Side-chain swaps in a minibinder against Listeria quinolinate synthase

The target is quinolinate synthase from Listeria monocytogenes serotype 4b: MNLLETVEQDTMPTHYKQMTQAEMIARVTEIKAQLGENLFIPCHHYQKDEVVPFADAIGDSLQLAQIAAQNKKAKHIVFCGVHFMAETADMLTTSEQIVTLPDMRAGCSMADMADIHQLTNAWPKLQTLFGDTILPVTYINSTAAIKSFVGEHGGTTVTSSNATKIVSWALEQKERIFFLPDQHLGRNTAFELGIPLEHMAIWNPIKNELEYEGNLDDCKVILWKGYCSVHQHFTVKNIENIRKNNPKMRIIVHPECTHEVVSLADDSGSTKKIVTEINNAAPGTEWAVGTEANLVGRIIQENPDKKIVSLNPFMCPCMTMNRIDLPHLLWTLEAIQNGEQRNQIKVDKQTTKFALKALERMLQLS

The starting design is an 81-residue minibinder: RRRRRFRRRNAEILVRLLRAFAENNDPDDEEFQRLIRRLRDAFDEGDDEEAEKLFDRLLEIIYDNDPGAYVRFRRLYRRLR

Modelled complex:
């Protein structure tokens, strides 16, 4: 969509587009050495191979925010990831530390499926339908504003690793939960806990309506109608093709995949679980992996003793993660060197206060 | 206070972007094209309620086909209002 992207145009100077990769590598390496301990570059493990070598830490979003918070020497934290991750890093670091995102257009479409305007329209209607019986729960892949709303209303965050434990706790606090910003992680988690699908409703934020055919008293889970664009591309047909063509191959997927895909896979889990299971597997084992393409590529590179394929052979990398590239990283580092405050991520104090309440509850429960 | 309305220029930008999306994804989707024309008519008539309903219908179609575009069009509409 060229015209839509033009309205949100990045203003990176054209000379970065004209540099060779070797020139950019040399320049990034030089700036890192010159800034030394003043610079910290956390990098999400979905990032491009041209960016990852410059990382000071690699991991998932929460791990990186916590690692950044522990680094008291760095004044500049250049977060190679997407917007919601940089928000968490800002919330957990000091006011003297500057969190920067190399491309402000690097978002997560799933995290952005729920916005605060839609949520503030939804909540009064849900209170009318159910009374004060709903605990909001948000996946950690959400904006600071969503986390703040959830925290202010007594709720918590989850990761794909702890979702089952924390959703179980949430159902002890209130009769039902409201799960944001996607439907698939929430559905798969609740189903694992024994909640039948007919007791799960969908909240449609476009129509501002509840989609539910059952008795409202039986509704235990309300799912924000959102999804992950990456994990939506894994289908039942992908699984059928693996079973037909290589029936010995184990299938492991991320729980952001649809319920149908997760139910047919051999296993599901966080990116950490997927990496760990495959790294620890016996040589010669065969794997089809349903997660982000850059991560699958890295797993293949790290496991030459195994046969590993993507569950979808036409899988594309995450489009917004790939906005973080070597030119934007270099531009950011040169801006820092020149004393410019380009692309700072700053979450206001009130939002931070309540978002941290949601995160702290998660950490205490984990 | 003046009620929020789409300025004529912003309405033209939105309609142009919606047409470009349609051409790049499914130029033969006559329902989507008809909804765009109805949205333009609603803007021309100053019918904000109808425009919002029509845009929500277009958003549901975009949501089903392109989630990144859904997020961007939702944000764009809010900015252009």
């Amino acid at each position: 969509m060229n015209l839509l992207e033009t309205v949100e145009q990045d203003t990176m100077p054209t000379h970065y587009k004209q540099m060779t990769q070797a020139e950019m590598i040399a320049r990034v390496t030089e700036i890192k050495a010159q800034l030394g301990e003043n610079l910290f570059i956390p990098c999400h493990h979905y990032q491009k191979d041209e960016v990852v070598p410059f990382a000071d830490a690699i991991g998932d979003s929460l791990q990186l925010a916590q690692i950044a918070a522990q680094n008291k020497k760095a004044k500049h934290i250049v977060f190679c990831g997407v917007h919601f991750m940089a928000e968490t890093a800002d919330m957990l670091t000091t006011s003297e530390q500057i969190v920067t995102l190399p491309d402000m257009r690097a978002g997560c479409s799933m995290a952005d499926m729920a916005d605060i305007h839609q949520l503030t329209n939804a909540w009064p209607k849900l209170q009318t339908l159910f009374g004060d019986t709903i605990l909001p729960v948000t996946y950690i892949n959400s904006t600071a504003a969503i986390k703040s709303f959830v925290g202010e209303h007594g709720g918590t965050t989850v990761t794909s690793s702890n979702a089952t434990k924390i959703v179980s706790w949430a159902l002890e606090q209130k009769e039902r939960i409201f799960f944001l910003p996607d439907q698939h992680l929430g559905r798969n988690t609740a189903f694992e806990l024994g909640i039948p699908l007919e007791h799960m409703a969908i909240w449609n934020p476009i129509k501002n309506e509840l989609e539910y055919e059952g008795n409202l008293d039986d509704c235990k889970v309300i799912l924000w109608k959102g999804y992950c664009s990456v994990h939506q591309h894994f289908t039942v047909k992908n699984i059928e093709n693996i079973r037909k063509n290589n029936p010995k191959m184990r299938i492991i997927v991320h729980p952001e995949c649809t319920h149908e895909v997760v139910s047919l896979a051999d296993d599901s889990g966080s990116t950490k679980k997927i990496v760990t299971e495959i790294n620890n597997a016996a040589p010669g084992t065969e794997w089809a992996v349903g997660t982000e393409a850059n991560l699958v590529g890295r797993i293949i590179q790290e496991n030459p003793d195994k046969k590993i394929v993507s569950l979808n052979p036409f899988m594309c990398p995450c489009m917004t993660m790939n906005r973080i590239d070597l030119p934007h990283l270099l531009w950011t580092l040169e801006a820092i060197q020149n004393g410019e405050q380009r692309n700072q991520i700053k979450v206001d104090k009130q939002t931070t206060k309540f978002a941290l309440k949601a995160l702290e509850r998660m950490l205490q429960l984990s | 206070r003046r009620r929020r309305r789409f300025r004529r220029r912003n309405a033209e930008i939105l309609v142009r972007l919606l047409r470009a999306f349609a051409e790049n994804n499914d130029p033969d989707d006559e329902e989507f094209q008809r909804l765009i024309r109805r949205l333009r008519d609603a803007f021309d008539e100053g019918d904000d309620e109808e425009a919002e309903k029509l845009f929500d219908r277009l958003l549901e179609i975009i949501y089903d086909n392109d989630p990144g575009a859904y997020v961007r069009f939702r944000r764009l509409y809010r900015r252009l209002r």

The binder's first helix lies against the target's N-terminal Leu3 and Leu4. Its third helix meets the target loops bearing Ile206, Lys207, Lys225 and Tyr227, and its fourth runs along the target from Asp112 to Gln118. The structures and binding effects here, however plausible, are all computed rather than measured.

We begin with Y70L/F73R. Binder Tyr70 rests against target Met113 and Ile206 and hydrogen-bonds to Gln118, while binder Phe73 covers target Leu4. All told, the variant is predicted to bind much more weakly, and we keep the starting design. No reliable binding pose emerges. Leucine cannot make tyrosine's hydrogen bond, and arginine brings charge to a greasy contact, so either could be responsible.

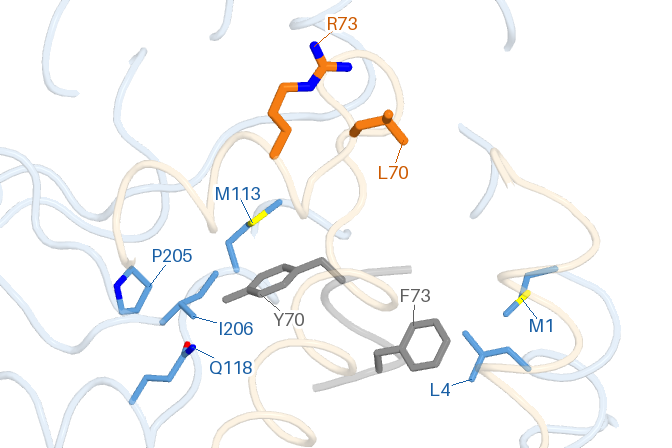
Y70L/F73R is overlaid on the earlier pose near target Leu4, Met113, Gln118 and Ile206, with old side chains gray, new ones orange and target residues blue. Only one of the repeated predictions is pictured each time, with dashes for its possible hydrogen bonds; a bond that most other predictions lack is treated as absent in the text.

Next comes V71R/R78N. Binder Val71 sits against target Asp112, and binder Arg78 forms a salt bridge with target Asp115 and touches His117. Judged against the running best, the variant's predicted hold is far looser, and both swaps are dropped. Again the binder cannot be placed with confidence. Asparagine gives up the salt bridge and arginine may crowd position 71, but this round cannot separate the two.

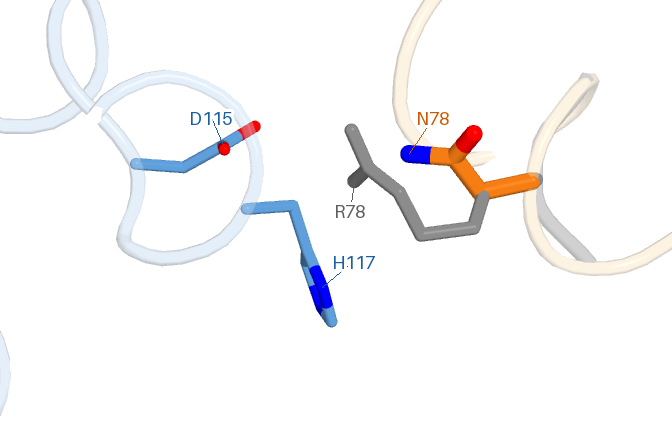
R78N is overlaid on the earlier pose beside target Asp115 and His117.

In Y63H, the outgoing tyrosine nestles among target Met113, Ile206, Lys225 and Tyr227, hydrogen-bonding to the backbone of Lys225 and, through its own backbone, to Tyr227. In silico, the swap should raise affinity, and it enters the running best. Histidine preserves all these contacts. Binder Glu60 gains a hydrogen bond to target Asn204, while binder Arg74 loses one to the backbone of target Met113. The smaller polar ring may let the third helix settle more comfortably.

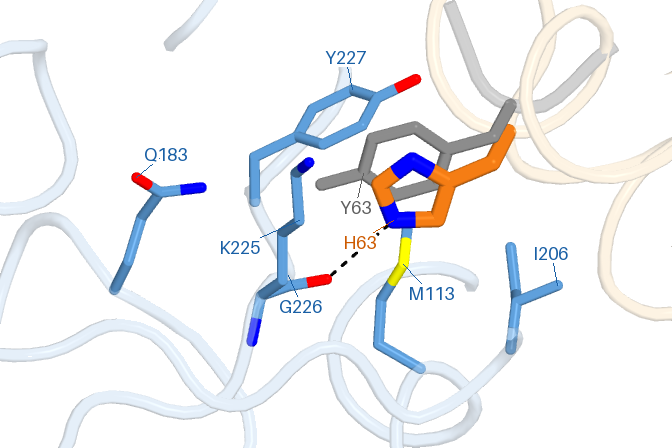
Y63H is shown among target Met113, Ile206, Lys225 and Tyr227.

The following round is N24E/P67A. Binder Asn24 only grazes target Asn2, and binder Pro67 touches target Ser109, Tyr227 and Ser229. The modelled complex is likely tighter than with the running best, so both swaps join Y63H. Glu24 now lies against Asn2. Ala67 gives up the serines but stays on Tyr227 and adds a backbone hydrogen bond to it, and binder Arg74 recovers its bond to target Met113. Removing proline frees a backbone amide, which may help, though neither swap can be credited alone.

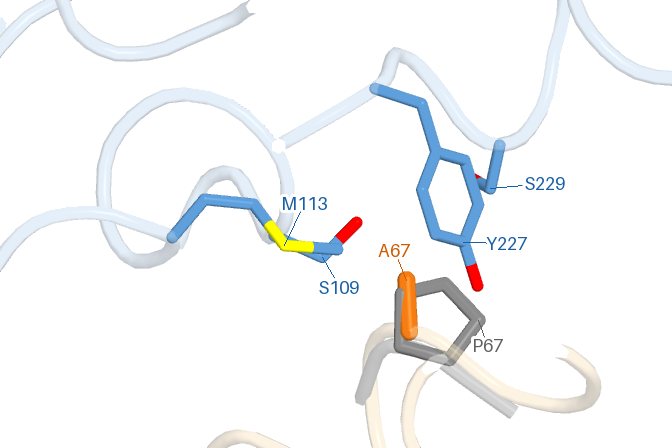
P67A is shown with target Ser109, Met113, Tyr227 and Ser229.

V71F replaces the valine lying against target Asp112. In this variant the binder's computed hold is much weaker, so valine stays. The ring reaches target Ser109, Asp112 and Met113, but binder His63 and Arg74 lose their contacts with Met113, and binder Leu17 leaves target Leu4. I suspect the extra bulk props the binder away from contacts it already had.

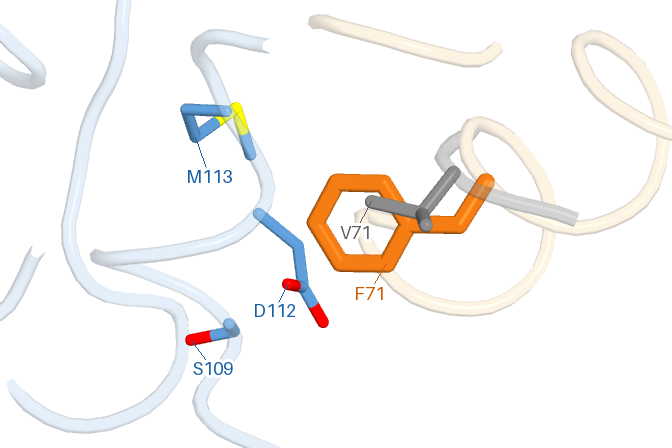
V71F is shown beside target Ser109, Asp112 and Met113.

E24D/A67W changes the glutamate against target Asn2 and the alanine bonded to target Tyr227. The pair seems not to matter much for predicted binding and is not kept. Asp24 only brushes Asn2. Trp67 trades Tyr227 for target Cys108, Ser109, Asp112, Ser229 and Thr320, hydrogen-bonding to Ser229, while binder His63, Tyr70 and Arg74 lose contacts with target Met113. Gains and losses may cancel, and there is apparently room for a large ring here.

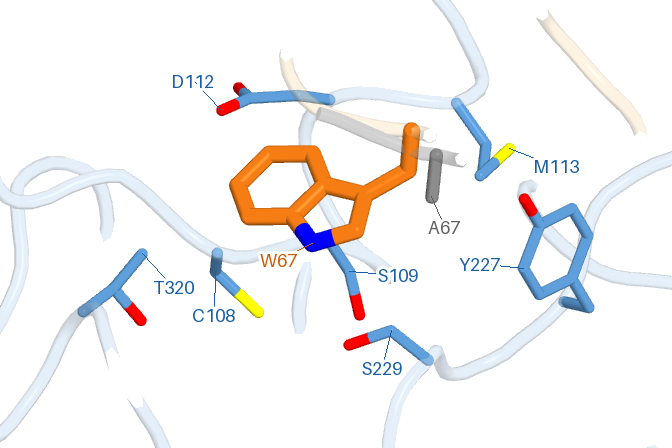
A67W is shown with target Cys108, Ser109, Asp112, Tyr227, Ser229 and Thr320.

In K53E/G68D, binder Lys53 has no lasting contact with the target, and binder Gly68 skims target Ser109. All told, the variant is expected to bind about as before, and the running best stands. Glu53 likewise finds no partner, and Asp68 just brushes target Ser109 and Thr320. Both are probably too peripheral for their charges to count.

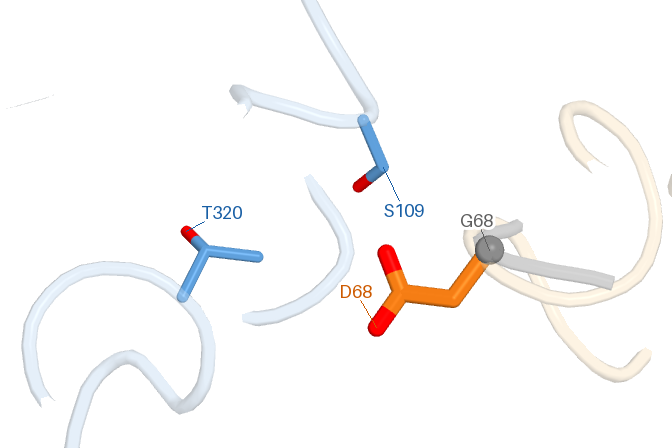
G68D is shown near target Ser109 and Thr320.

L59K alters a leucine resting on target Ile206. Judged against the running best, the modelled hold is neither appreciably firmer nor looser, so leucine remains. Lysine still touches Ile206, presumably with the hydrocarbon part of its side chain. Binder Arg75 loses its salt bridge to target Asp112, with no evident net cost.

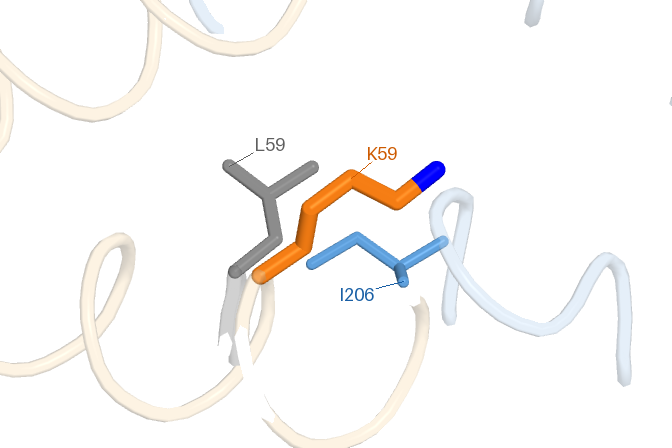
L59K is shown against target Ile206.

L17I/A20E takes us to the first helix, where binder Leu17 meets target Leu3, Leu4 and Val7, and binder Ala20 meets Leu3. In silico, the pair should scarcely alter affinity, and it is set aside. Ile17 keeps both leucines but misses Val7. Glu20 touches Asn2 and Leu3 and hydrogen-bonds to the Leu3 backbone, perhaps offsetting the lost nonpolar contact.

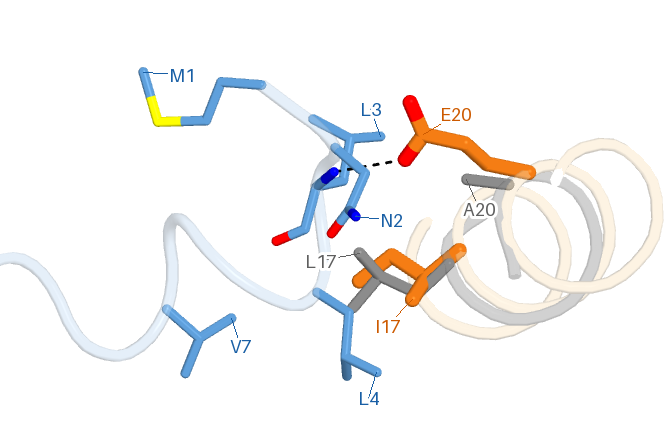
L17I/A20E is shown beside target Asn2, Leu3, Leu4 and Val7.

G68D now appears alone, replacing the glycine that skims target Ser109. The predicted complex is likely no different from the running best, which keeps its glycine. Aspartate again makes only glancing contact with target Ser109 and Thr320, and binder Arg72 comes close to the like-charged target Arg323. The result fits a position at the rim of the interface.

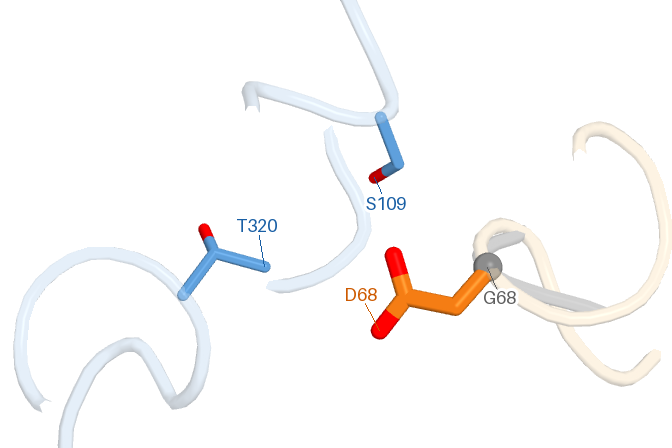
G68D is shown on its own near target Ser109 and Thr320.

In D56L/D66N, binder Asp56 lies against target Ile206, and binder Asp66, in a loop, grazes target Tyr227. The variant's computed hold is essentially unchanged, and neither swap goes forward. Both new residues keep the old contacts, while binder Arg74 loses its bond to the target Met113 backbone. Leucine might seem the better partner for isoleucine, but the contacts do not explain why no gain appears.

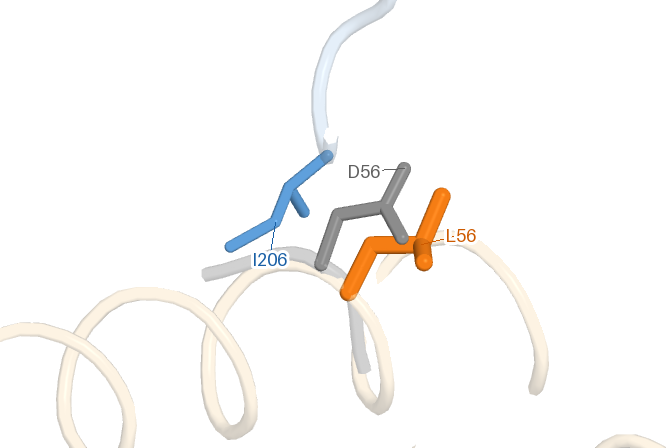
D56L is shown against target Ile206.

E24W/A67L revisits the glutamate on target Asn2 and the alanine on target Tyr227. The pair seems to hurt predicted binding badly and is discarded. Trp24 contacts target Met1 instead. Leu67 touches target Ser109, Met113, Tyr227 and Ser229 without the backbone hydrogen bond, and binder Leu17 loses target Leu4. Size at 67 is an unlikely explanation by itself, since tryptophan is tolerated there alongside Asp24. Leucine's branched shape could be at fault, or Trp24 could be displacing the first helix.

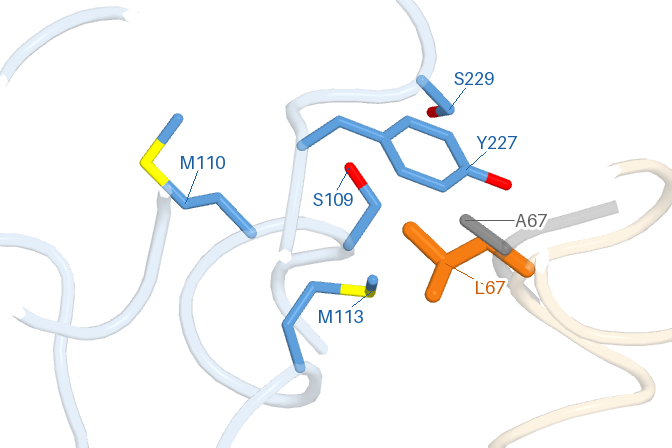
A67L is shown among target Ser109, Met113, Tyr227 and Ser229.

V71K changes the valine beside target Asp112 once more. All told, the variant is predicted to bind far more weakly, and valine is retained. Lysine does form a salt bridge with Asp112, but binder Arg75 loses its own. The pose shifts, bringing binder Leu76 onto target Leu3 and breaking the hydrogen bond from binder Ala67 to target Tyr227. Taken with phenylalanine and arginine, this suggests that position 71 has little room for longer side chains, even with a complementary charge.

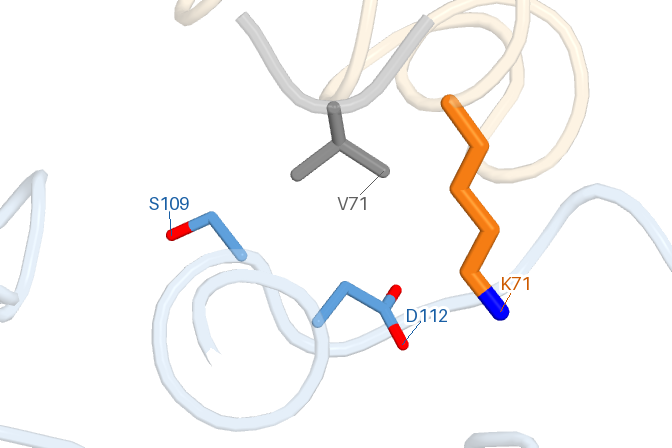
V71K is shown beside target Ser109 and Asp112.

The best design overall carries N24E/Y63H/P67A, has a confidently modelled interface, and is predicted to bind far better than the start: RRRRRFRRRNAEILVRLLRAFAEENDPDDEEFQRLIRRLRDAFDEGDDEEAEKLFDRLLEIIHDNDAGAYVRFRRLYRRLR

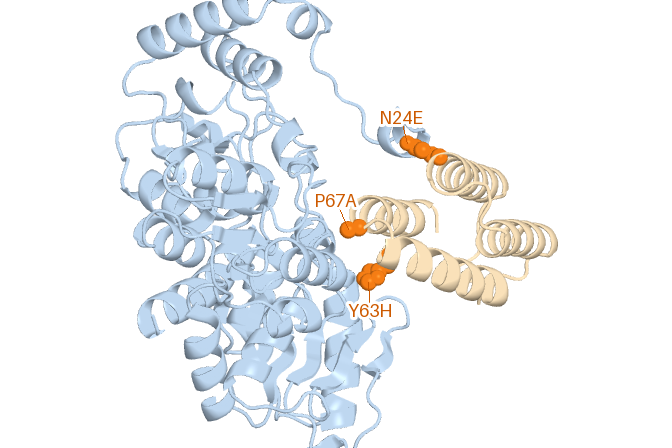
The final complex has the target in pale blue, the binder in pale orange and the N24E/Y63H/P67A side chains as orange spheres.

For this target, the predictions favor a compact polar ring at binder position 63, with histidine preferred to tyrosine among target Met113, Ile206, Lys225 and Tyr227. They favor Glu24 and Ala67 as a pair, reaching target Asn2 and Tyr227, and a compact valine at 71. Binder Tyr70 and Phe73 are best kept aromatic, though they are only tested together, and Leu17 supplies nonpolar cover for the target's N-terminal leucines. In the model, binder Arg74, Arg75 and Arg78 answer the target's acidic Asp112 and Asp115, and binder Glu60 engages target Asn204 and Lys207, although none of these is swapped alone.

Binder positions 53, 56, 59, 66 and 68 appear tolerant of the swaps tried. The predictions argue against long or bulky residues at 71, against Trp24 combined with Leu67, and against adding a local contact at the cost of how the rest of the binder sits.